# An antibody Fv against a putative CC-NBS-LRR resistance protein

The starting design was an antibody Fv that sat with its CDR-H3 along a strand of a putative CC-NBS-LRR resistance protein from Trifolieae, while neighbouring CDRs covered the adjoining loop and helix.

Target sequence, possibly a single domain: MWFKNELNCLPSIHKMTFTWCSHLKALPDWICNISSLQRIEMKSCYNLALLPDGMTRLTNLHTLEINSCPLLIEECQTKTSATWSKIDHIPNIGSSYGT

Starting design: VH: QVQLVQSGAEVKKPGSSVKVSCKASGGTFSDLTIGWVRQAPGQGLEWVGSVTPRFGKTNYARKFQGRVTITADKSSNIAYMELTSLRFEDTAVYYCARVEGSIDIDSDPIAHLSMDVWGQGTTVTVSS VL: QSALTQPPSASGSPGQSVTISCTGTYNDVENFVLDSWYQQHAGKVPKLMIFEGSERPSGVPDRFSGSKSGNTASLTVSGLQAEDEADYYCSSESFSSVAFVFGGGTKLTVL

Predicted complex (target, then binder):
Amino acid sequence: MWFKNELNCLPSIHKMTFTWCSHLKALPDWICNISSLQRIEMKSCYNLALLPDGMTRLTNLHTLEINSCPLLIEECQTKTSATWSKIDHIPNIGSSYGT
Amino acid sequence: QVQLVQSGAEVKKPGSSVKVSCKASGGTFSDLTIGWVRQAPGQGLEWVGSVTPRFGKTNYARKFQGRVTITADKSSNIAYMELTSLRFEDTAVYYCARVEGSIDIDSDPIAHLSMDVWGQGTTVTVSS
Amino acid sequence: QSALTQPPSASGSPGQSVTISCTGTYNDVENFVLDSWYQQHAGKVPKLMIFEGSERPSGVPDRFSGSKSGNTASLTVSGLQAEDEADYYCSSESFSSVAFVFGGGTKLTVL
Repeated sequence: MWFKNELNCLPSIHKMTFTWCSHLKALPDWICNISSLQRIEMKSCYNLALLPDGMTRLTNLHTLEINSCPLLIEECQTKTSATWSKIDHIPNIGSSYGT
Repeated sequence: QVQLVQSGAEVKKPGSSVKVSCKASGGTFSDLTIGWVRQAPGQGLEWVGSVTPRFGKTNYARKFQGRVTITADKSSNIAYMELTSLRFEDTAVYYCARVEGSIDIDSDPIAHLSMDVWGQGTTVTVSS
Repeated sequence: QSALTQPPSASGSPGQSVTISCTGTYNDVENFVLDSWYQQHAGKVPKLMIFEGSERPSGVPDRFSGSKSGNTASLTVSGLQAEDEADYYCSSESFSSVAFVFGGGTKLTVL
């Protein structure tokens, strides 16, 4: 990612969308340093299964949308999982398989 | 809910300076980027520059390079725009706005900027 | 920095659709993205209507739609209402340099 090493030179970022990232198995750790993030959307990332440990540092994150990301949705359905513990502080978590 | 409230109208003579303030409330100031846009009477919108308070990072439009200084005071949640060597054509309404970024990641990543929250504007009149 | 060209005026009757175009001049260098529209009623502050090419902020009616093809962005106002009479500005932005370029504006008149 061309901007991951220069985060402190960027303007405030409120939203990140990951779409059709077929090779992506985990969200990258560096997103957890973007304290201004309010919304993360994942769409059709079929191999995405893992979230970074630092998700709890995203205290402004209000919305997490997981659309057509079956592996991650399955991980989040287990409320006692390590994956769920990373996101259970987020007020609005949505998921769907086909839209 | 971020709100931006600007300082009041100013009347200035050519060759002088003006410093307009923009107070932010309702959010975390260090997480904002504050941009400045001006609009001369009967004219369109013109970008001036920005500051990102967390890092003190500024960006200025080429037209204003050397005459503008944009600062942020994190202790008071106020951003400032100072314009020096004022000319008659600097007569305008000066707006501050929250600059928001978003990043779409796919095979061809795209980064976006917009201004979604605006201050009420500060009229600066340059007259002799 | 890029130049953005808009028609100076546009008009339509209530209930019709009006499309305002915005064309960027291809230039060799800056990574400017043409994807935003602002509405400004006379004497009022600008209001963001479209961002990311086609997204609407909360509170903006879905009769406002944005699209982009090549160097041209379009704002379409369907179901035209008297309150839509305003100036409309497109913008392009460089994320890395935190820079905005605006079109000259289009005055929309509702007949």

All structures and outcomes here were computed rather than measured, and real binding may differ. Binder residues are labelled HC or LC for heavy or light chain, and unlabelled residues are the target's. Numbering is sequential along each chain.

HC G101, I103 and I105 made backbone hydrogen bonds along the target from S12 to T19. Hydrophobic side chains from both chains gathered around P11, HC T33 hydrogen-bonded to S12, and LC E52 formed a salt bridge with K15.

## The P11 loop and its flanks

My read on HC L113F was probably no real difference in predicted affinity. The ring lay against P11 as the leucine had, while W2 traded HC A111 and LC F95 for HC I105 and P109. The extra bulk seemed merely to redistribute contacts.

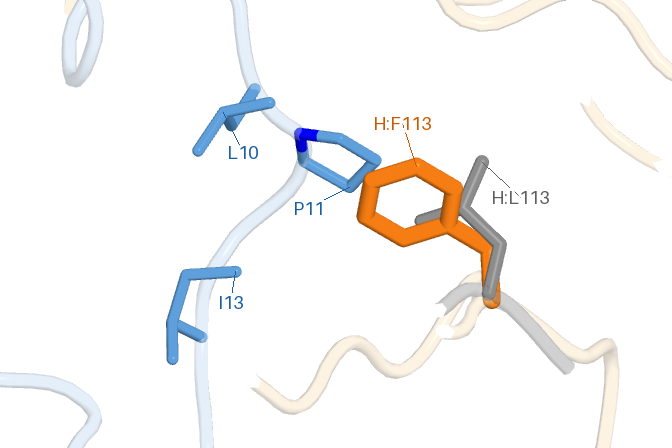
HC L113F near target L10, P11 and I13, with the old side chain gray, the new one orange and target residues blue. In every panel, a dashed line is a polar contact in that particular model; a bond that most other predictions lack is treated as absent in the text.

The effect of HC F55L, E100N, I103Q and D104H on predicted binding was strongly negative. The complex could no longer be placed reliably. HC I103 had rested against F3 and I13, where a polar amide would plausibly fit poorly, although any of the substitutions could have contributed.

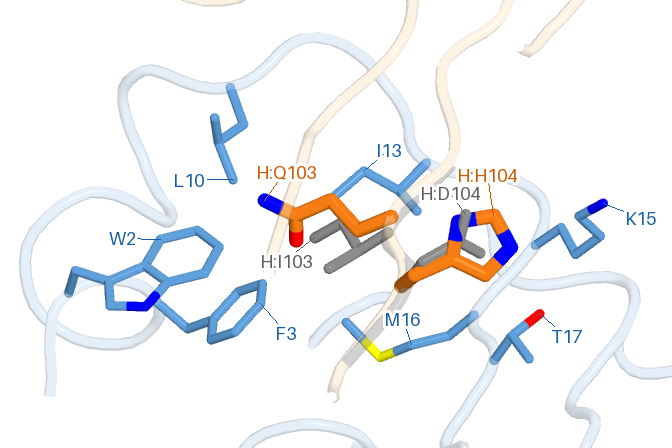
HC I103Q and D104H with target F3, I13 and K15 to T17.

Modelled binding after HC F55N was about the same. The ring's contact with N8 gave way to a hydrogen bond to that residue's backbone, apparently an even trade. The starting design remained the incumbent.

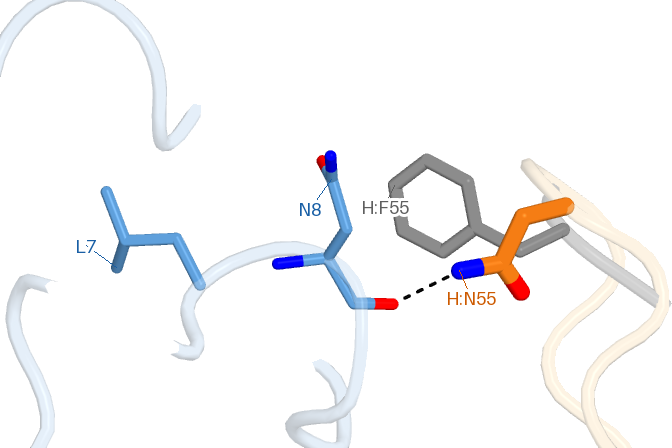
HC F55N beside target L7 and N8.

## The strand edge and the helix

I read HC D106G as a probable gain in predicted affinity, and this design became the incumbent. Aspartate had leaned on T19, whereas glycine only grazed T19 and C21. HC D104 now settled against T17 and hydrogen-bonded to T19, though contacts with W2 were lost. Extra room or backbone freedom may have helped CDR-H3 follow the strand.

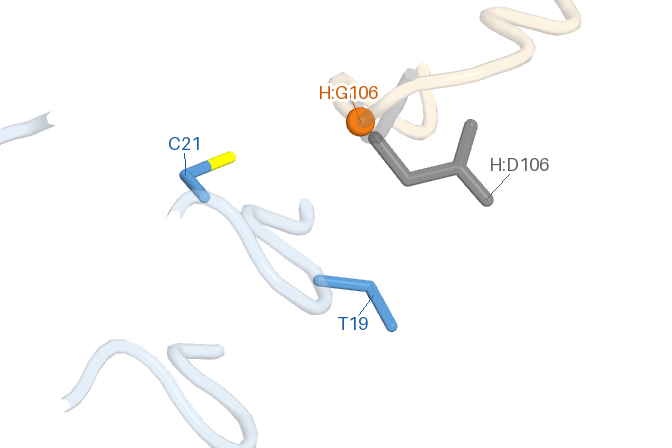
HC D106G beside target T19 and C21.

The computed effect of HC T52I, F55Y and A111L with LC S96R was neutral, so they were not kept. HC I52 closed on P11, and HC Y55 hydrogen-bonded to the N8 backbone. From previously unengaged positions, HC L111 reached W2 and F3, while LC R96 met W2 and formed a salt bridge with E6. These contacts did not explain the lack of gain.

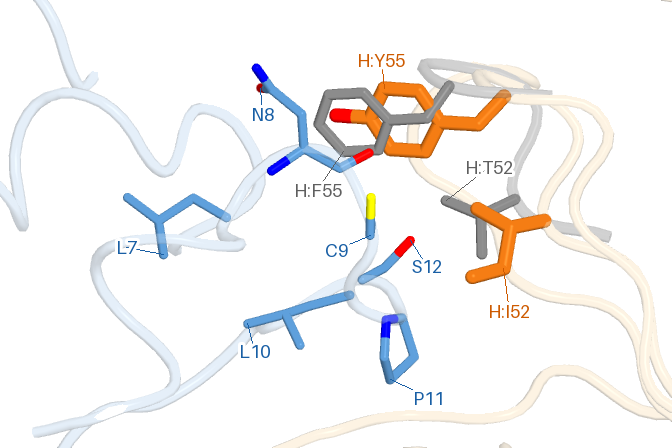
HC F55Y and T52I along target L7 to S12.

Binding after HC G106P was predicted to be much weaker. Proline only brushed T19, and the hydrogen bond from HC D104 to T19 disappeared. Because proline restricts the backbone and lacks an amide hydrogen, this supported the idea that the loop needed freedom here.

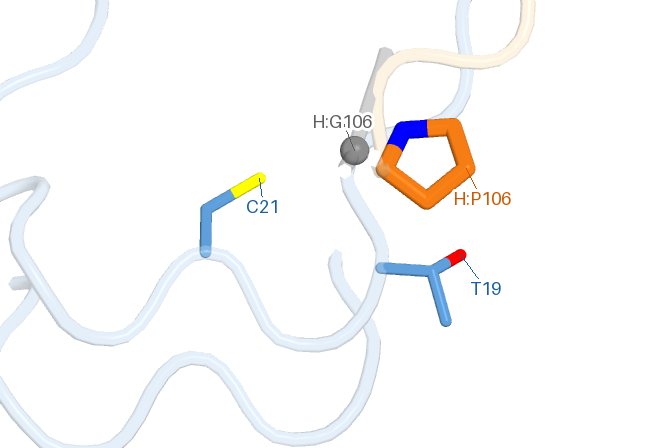
HC G106P beside target T19 and C21.

My read on HC D31Y, I103Q, I105W and A111I was a large loss in predicted affinity. No dependable pose emerged. HC D31 had hydrogen-bonded to S35 and N60, and HC I105 had fitted against M16 and F18, so large aromatics may have disrupted either site. HC I103Q was again a suspect but was never tested alone.

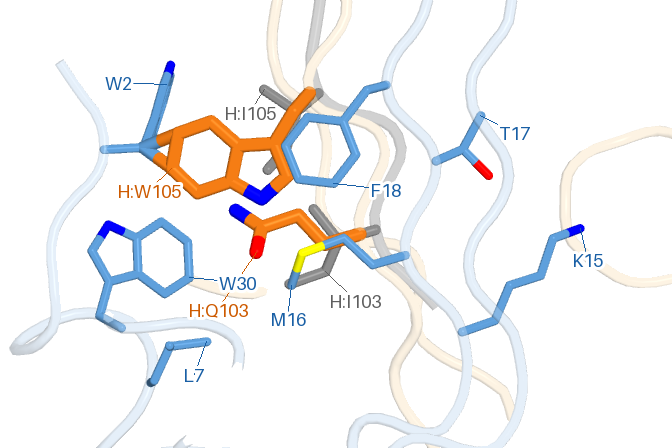
HC I105W and I103Q with target W2, L7, K15 to F18 and W30.

The expected effect of HC T33N and I105E on binding was sharply negative, and the pose was uncertain. HC T33 had hydrogen-bonded to both the backbone and side chain of S12, a geometry asparagine might not reproduce. Glutamate would also bring a charge against hydrophobic M16 and F18. Either could have been responsible.

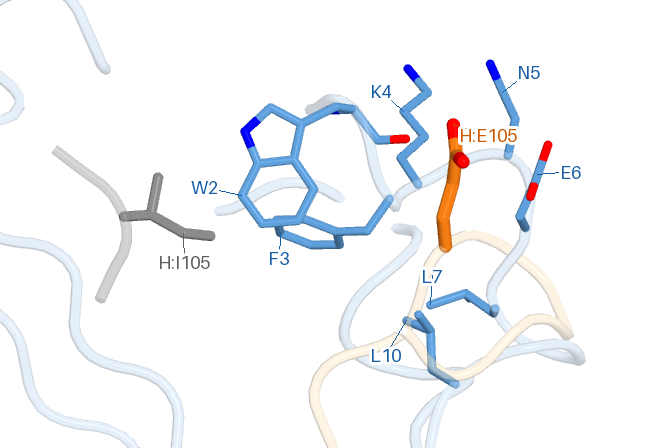
HC I105E laid onto the incumbent's pose, with target W2 to L7 and L10.

## Around H14 and the rim

Predicted binding after HC E100S and LC S96R was stronger, and both entered the incumbent. Serine preserved glutamate's hydrogen bond and packing with H14 using a smaller, neutral side chain. Arginine again lay against W2 and paired with E6, a natural match for an aromatic ring beside an acid. It had also appeared in a neutral design, however, so I could not credit it alone.

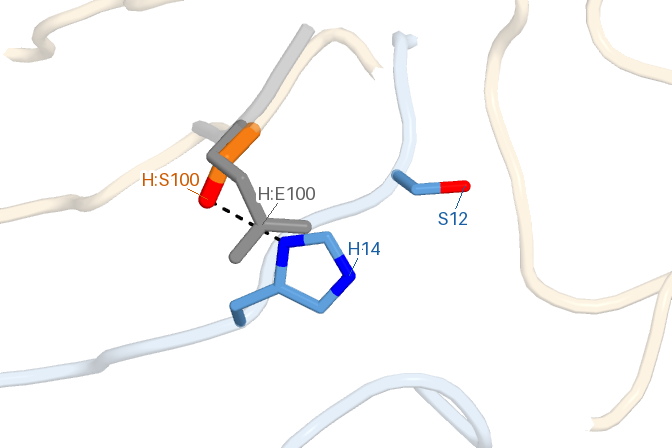
HC E100S beside target S12 and H14.

I read HC F55W as making little difference to modelled affinity. Tryptophan covered L7 and N8 just as phenylalanine did in the incumbent, suggesting that a larger ring had nothing more to reach.

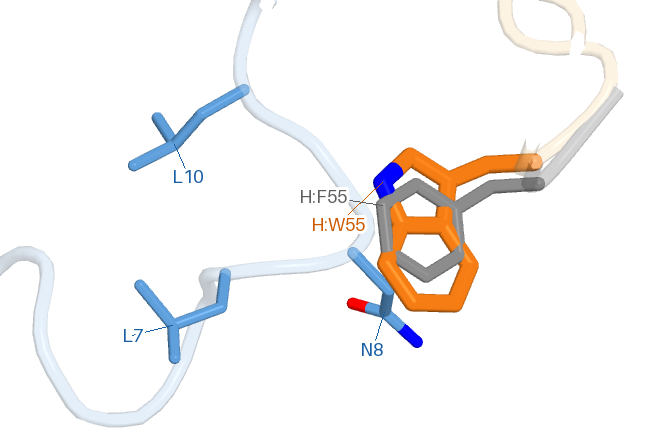
HC F55W near target L7, N8 and L10.

The effect of HC G106L with LC V98M on computed binding was strongly negative. Methionine kept valine's contact with P11. Leucine pressed against T19, while neighbouring HC I105 lost M16 and picked up C21. I suspected that bulk at HC 106 had displaced the loop, though the substitutions were not separated.

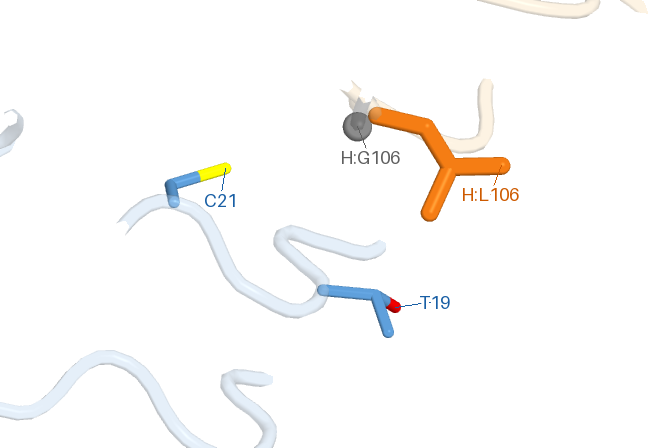
HC G106L beside target T19 and C21.

## The cradle around P11 and S12

Binding after HC T33M, R54S and R98G with LC E52D was expected to be far weaker. Methionine lost threonine's hydrogen bonds to S12, serine lost arginine's bond to S35, and glycine gave up glancing contacts with H14 and Q38. LC D52 retained the K15 salt bridge, so the HC losses seemed the likelier cause.

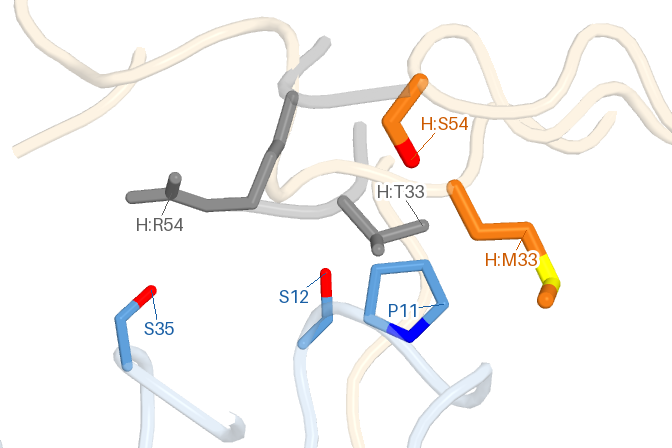
HC T33M and R54S with target P11, S12 and S35.

My read on HC T52V with L113D was a steep fall in predicted affinity. Valine skimmed L10 and P11 much as threonine had. Aspartate largely surrendered leucine's contact with P11, and HC T33 lost its backbone hydrogen bond to S12. A carboxylate was probably a poor partner for the nonpolar proline ring.

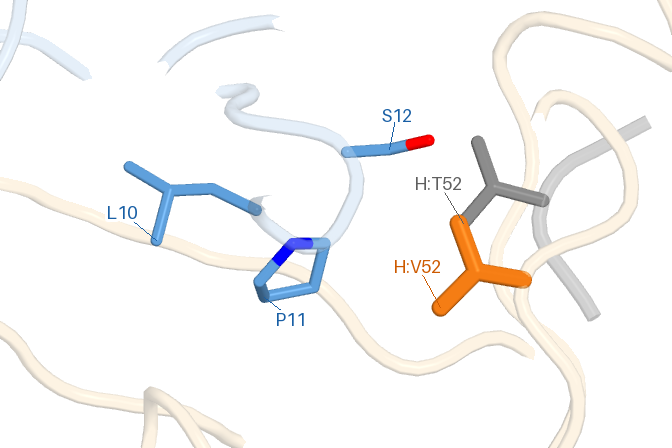
HC T52V near target L10, P11 and S12.

## The I13 patch and its surroundings

The predicted effect of HC I103L, D104E, I110T and S114Y on binding was positive, and all were carried forward. HC L103 kept the backbone bonds to K15 and T17 and the contacts with F3 and I13, and added M16. HC E104 eased away from T17, while HC 110 and 114 had no persistent target contact before or after. Better hydrophobic filling was a plausible explanation, but so was a change in loop shape.

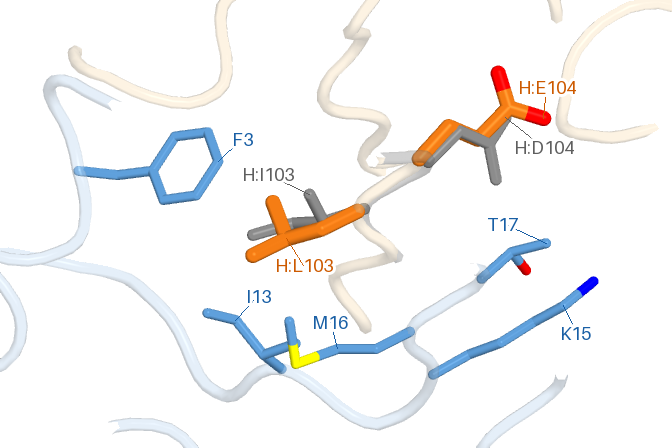
HC I103L and D104E with target F3, I13 and K15 to T17.

Modelled binding after HC T28I and LC F95R was essentially unchanged, and the incumbent stood. Isoleucine dropped a faint contact with N60, and arginine left L10, P11 and I13 to graze W2. CDR-H1 also lost hydrogen bonds. Meanwhile HC V99 reached P11 and HC L103 reached L10, perhaps compensating.

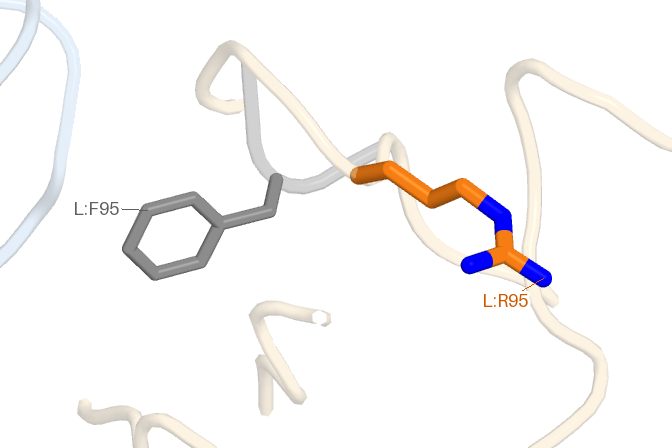
LC F95R, with the earlier binder laid onto the new pose and no target residue close enough to draw.

I read LC E55K as probably making no difference to predicted affinity. Glutamate had no lasting target contact, and lysine came only to the fringe of K15, presumably too peripheral for the charge reversal to matter.

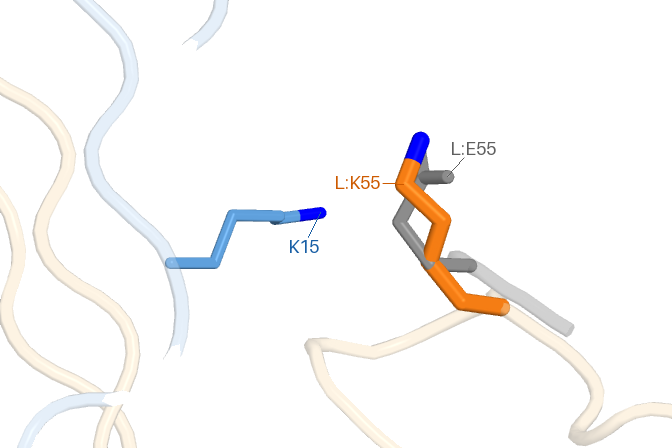
LC E55K near target K15.

The effect of LC F95L on computed binding was positive, and this design became the incumbent. Leucine met L10, P11 and I13 as phenylalanine had, while a backbone hydrogen bond between HC G101 and K15 was lost. The smaller side chain may have fitted more comfortably, but the contacts did not explain the gain.

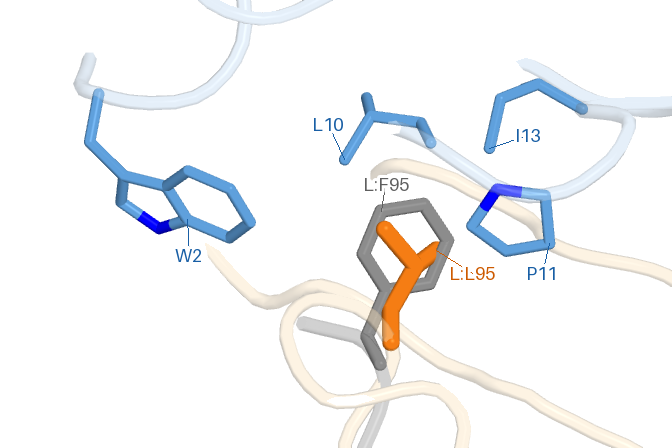
LC F95L with target W2, L10, P11 and I13.

## The whole interface

That design was the best overall, with a confidently modelled interface and far better predicted binding than the start. It carried HC E100S, I103L, D104E, D106G, I110T and S114Y, together with LC F95L and S96R.

Final design: VH: QVQLVQSGAEVKKPGSSVKVSCKASGGTFSDLTIGWVRQAPGQGLEWVGSVTPRFGKTNYARKFQGRVTITADKSSNIAYMELTSLRFEDTAVYYCARVSGSLEIGSDPTAHLYMDVWGQGTTVTVSS VL: QSALTQPPSASGSPGQSVTISCTGTYNDVENFVLDSWYQQHAGKVPKLMIFEGSERPSGVPDRFSGSKSGNTASLTVSGLQAEDEADYYCSSESLRSVAFVFGGGTKLTVL

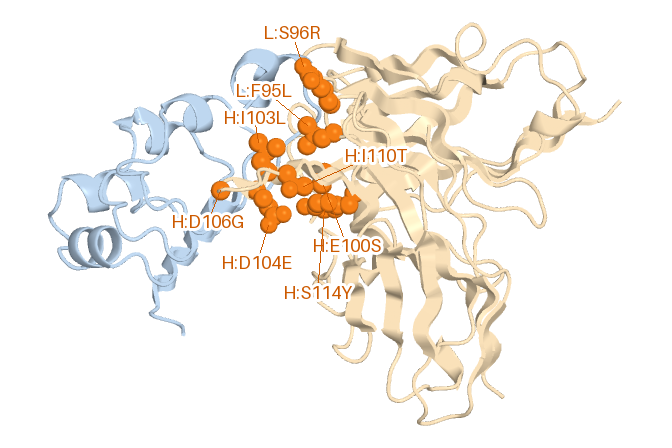
The final complex, with the target pale blue, the binder pale orange and side chains that differ from the start as orange spheres.

The predictions favored a CDR-H3 paired backbone to backbone with the target strand. Aliphatic side chains at HC 103 and 105 covered F3, I13, M16 and F18, and glycine was the best residue tried at HC 106.

Around P11 they favored nonpolar partners: leucine at LC 95, valine at LC 98, and leucine or phenylalanine at HC 113. Polar contacts completed the site, with HC T33 on S12, HC D31 and R54 on S35, HC S100 on H14, LC E52 on K15 and LC R96 on E6. HC 55 and LC 55 tolerated quite different chemistry.

The predictions argued most directly against proline at HC 106. With less certainty, because the substitutions came in groups, they also disfavored bulk there, polar or charged residues at HC 103, 105 and 113, and replacement of HC T33.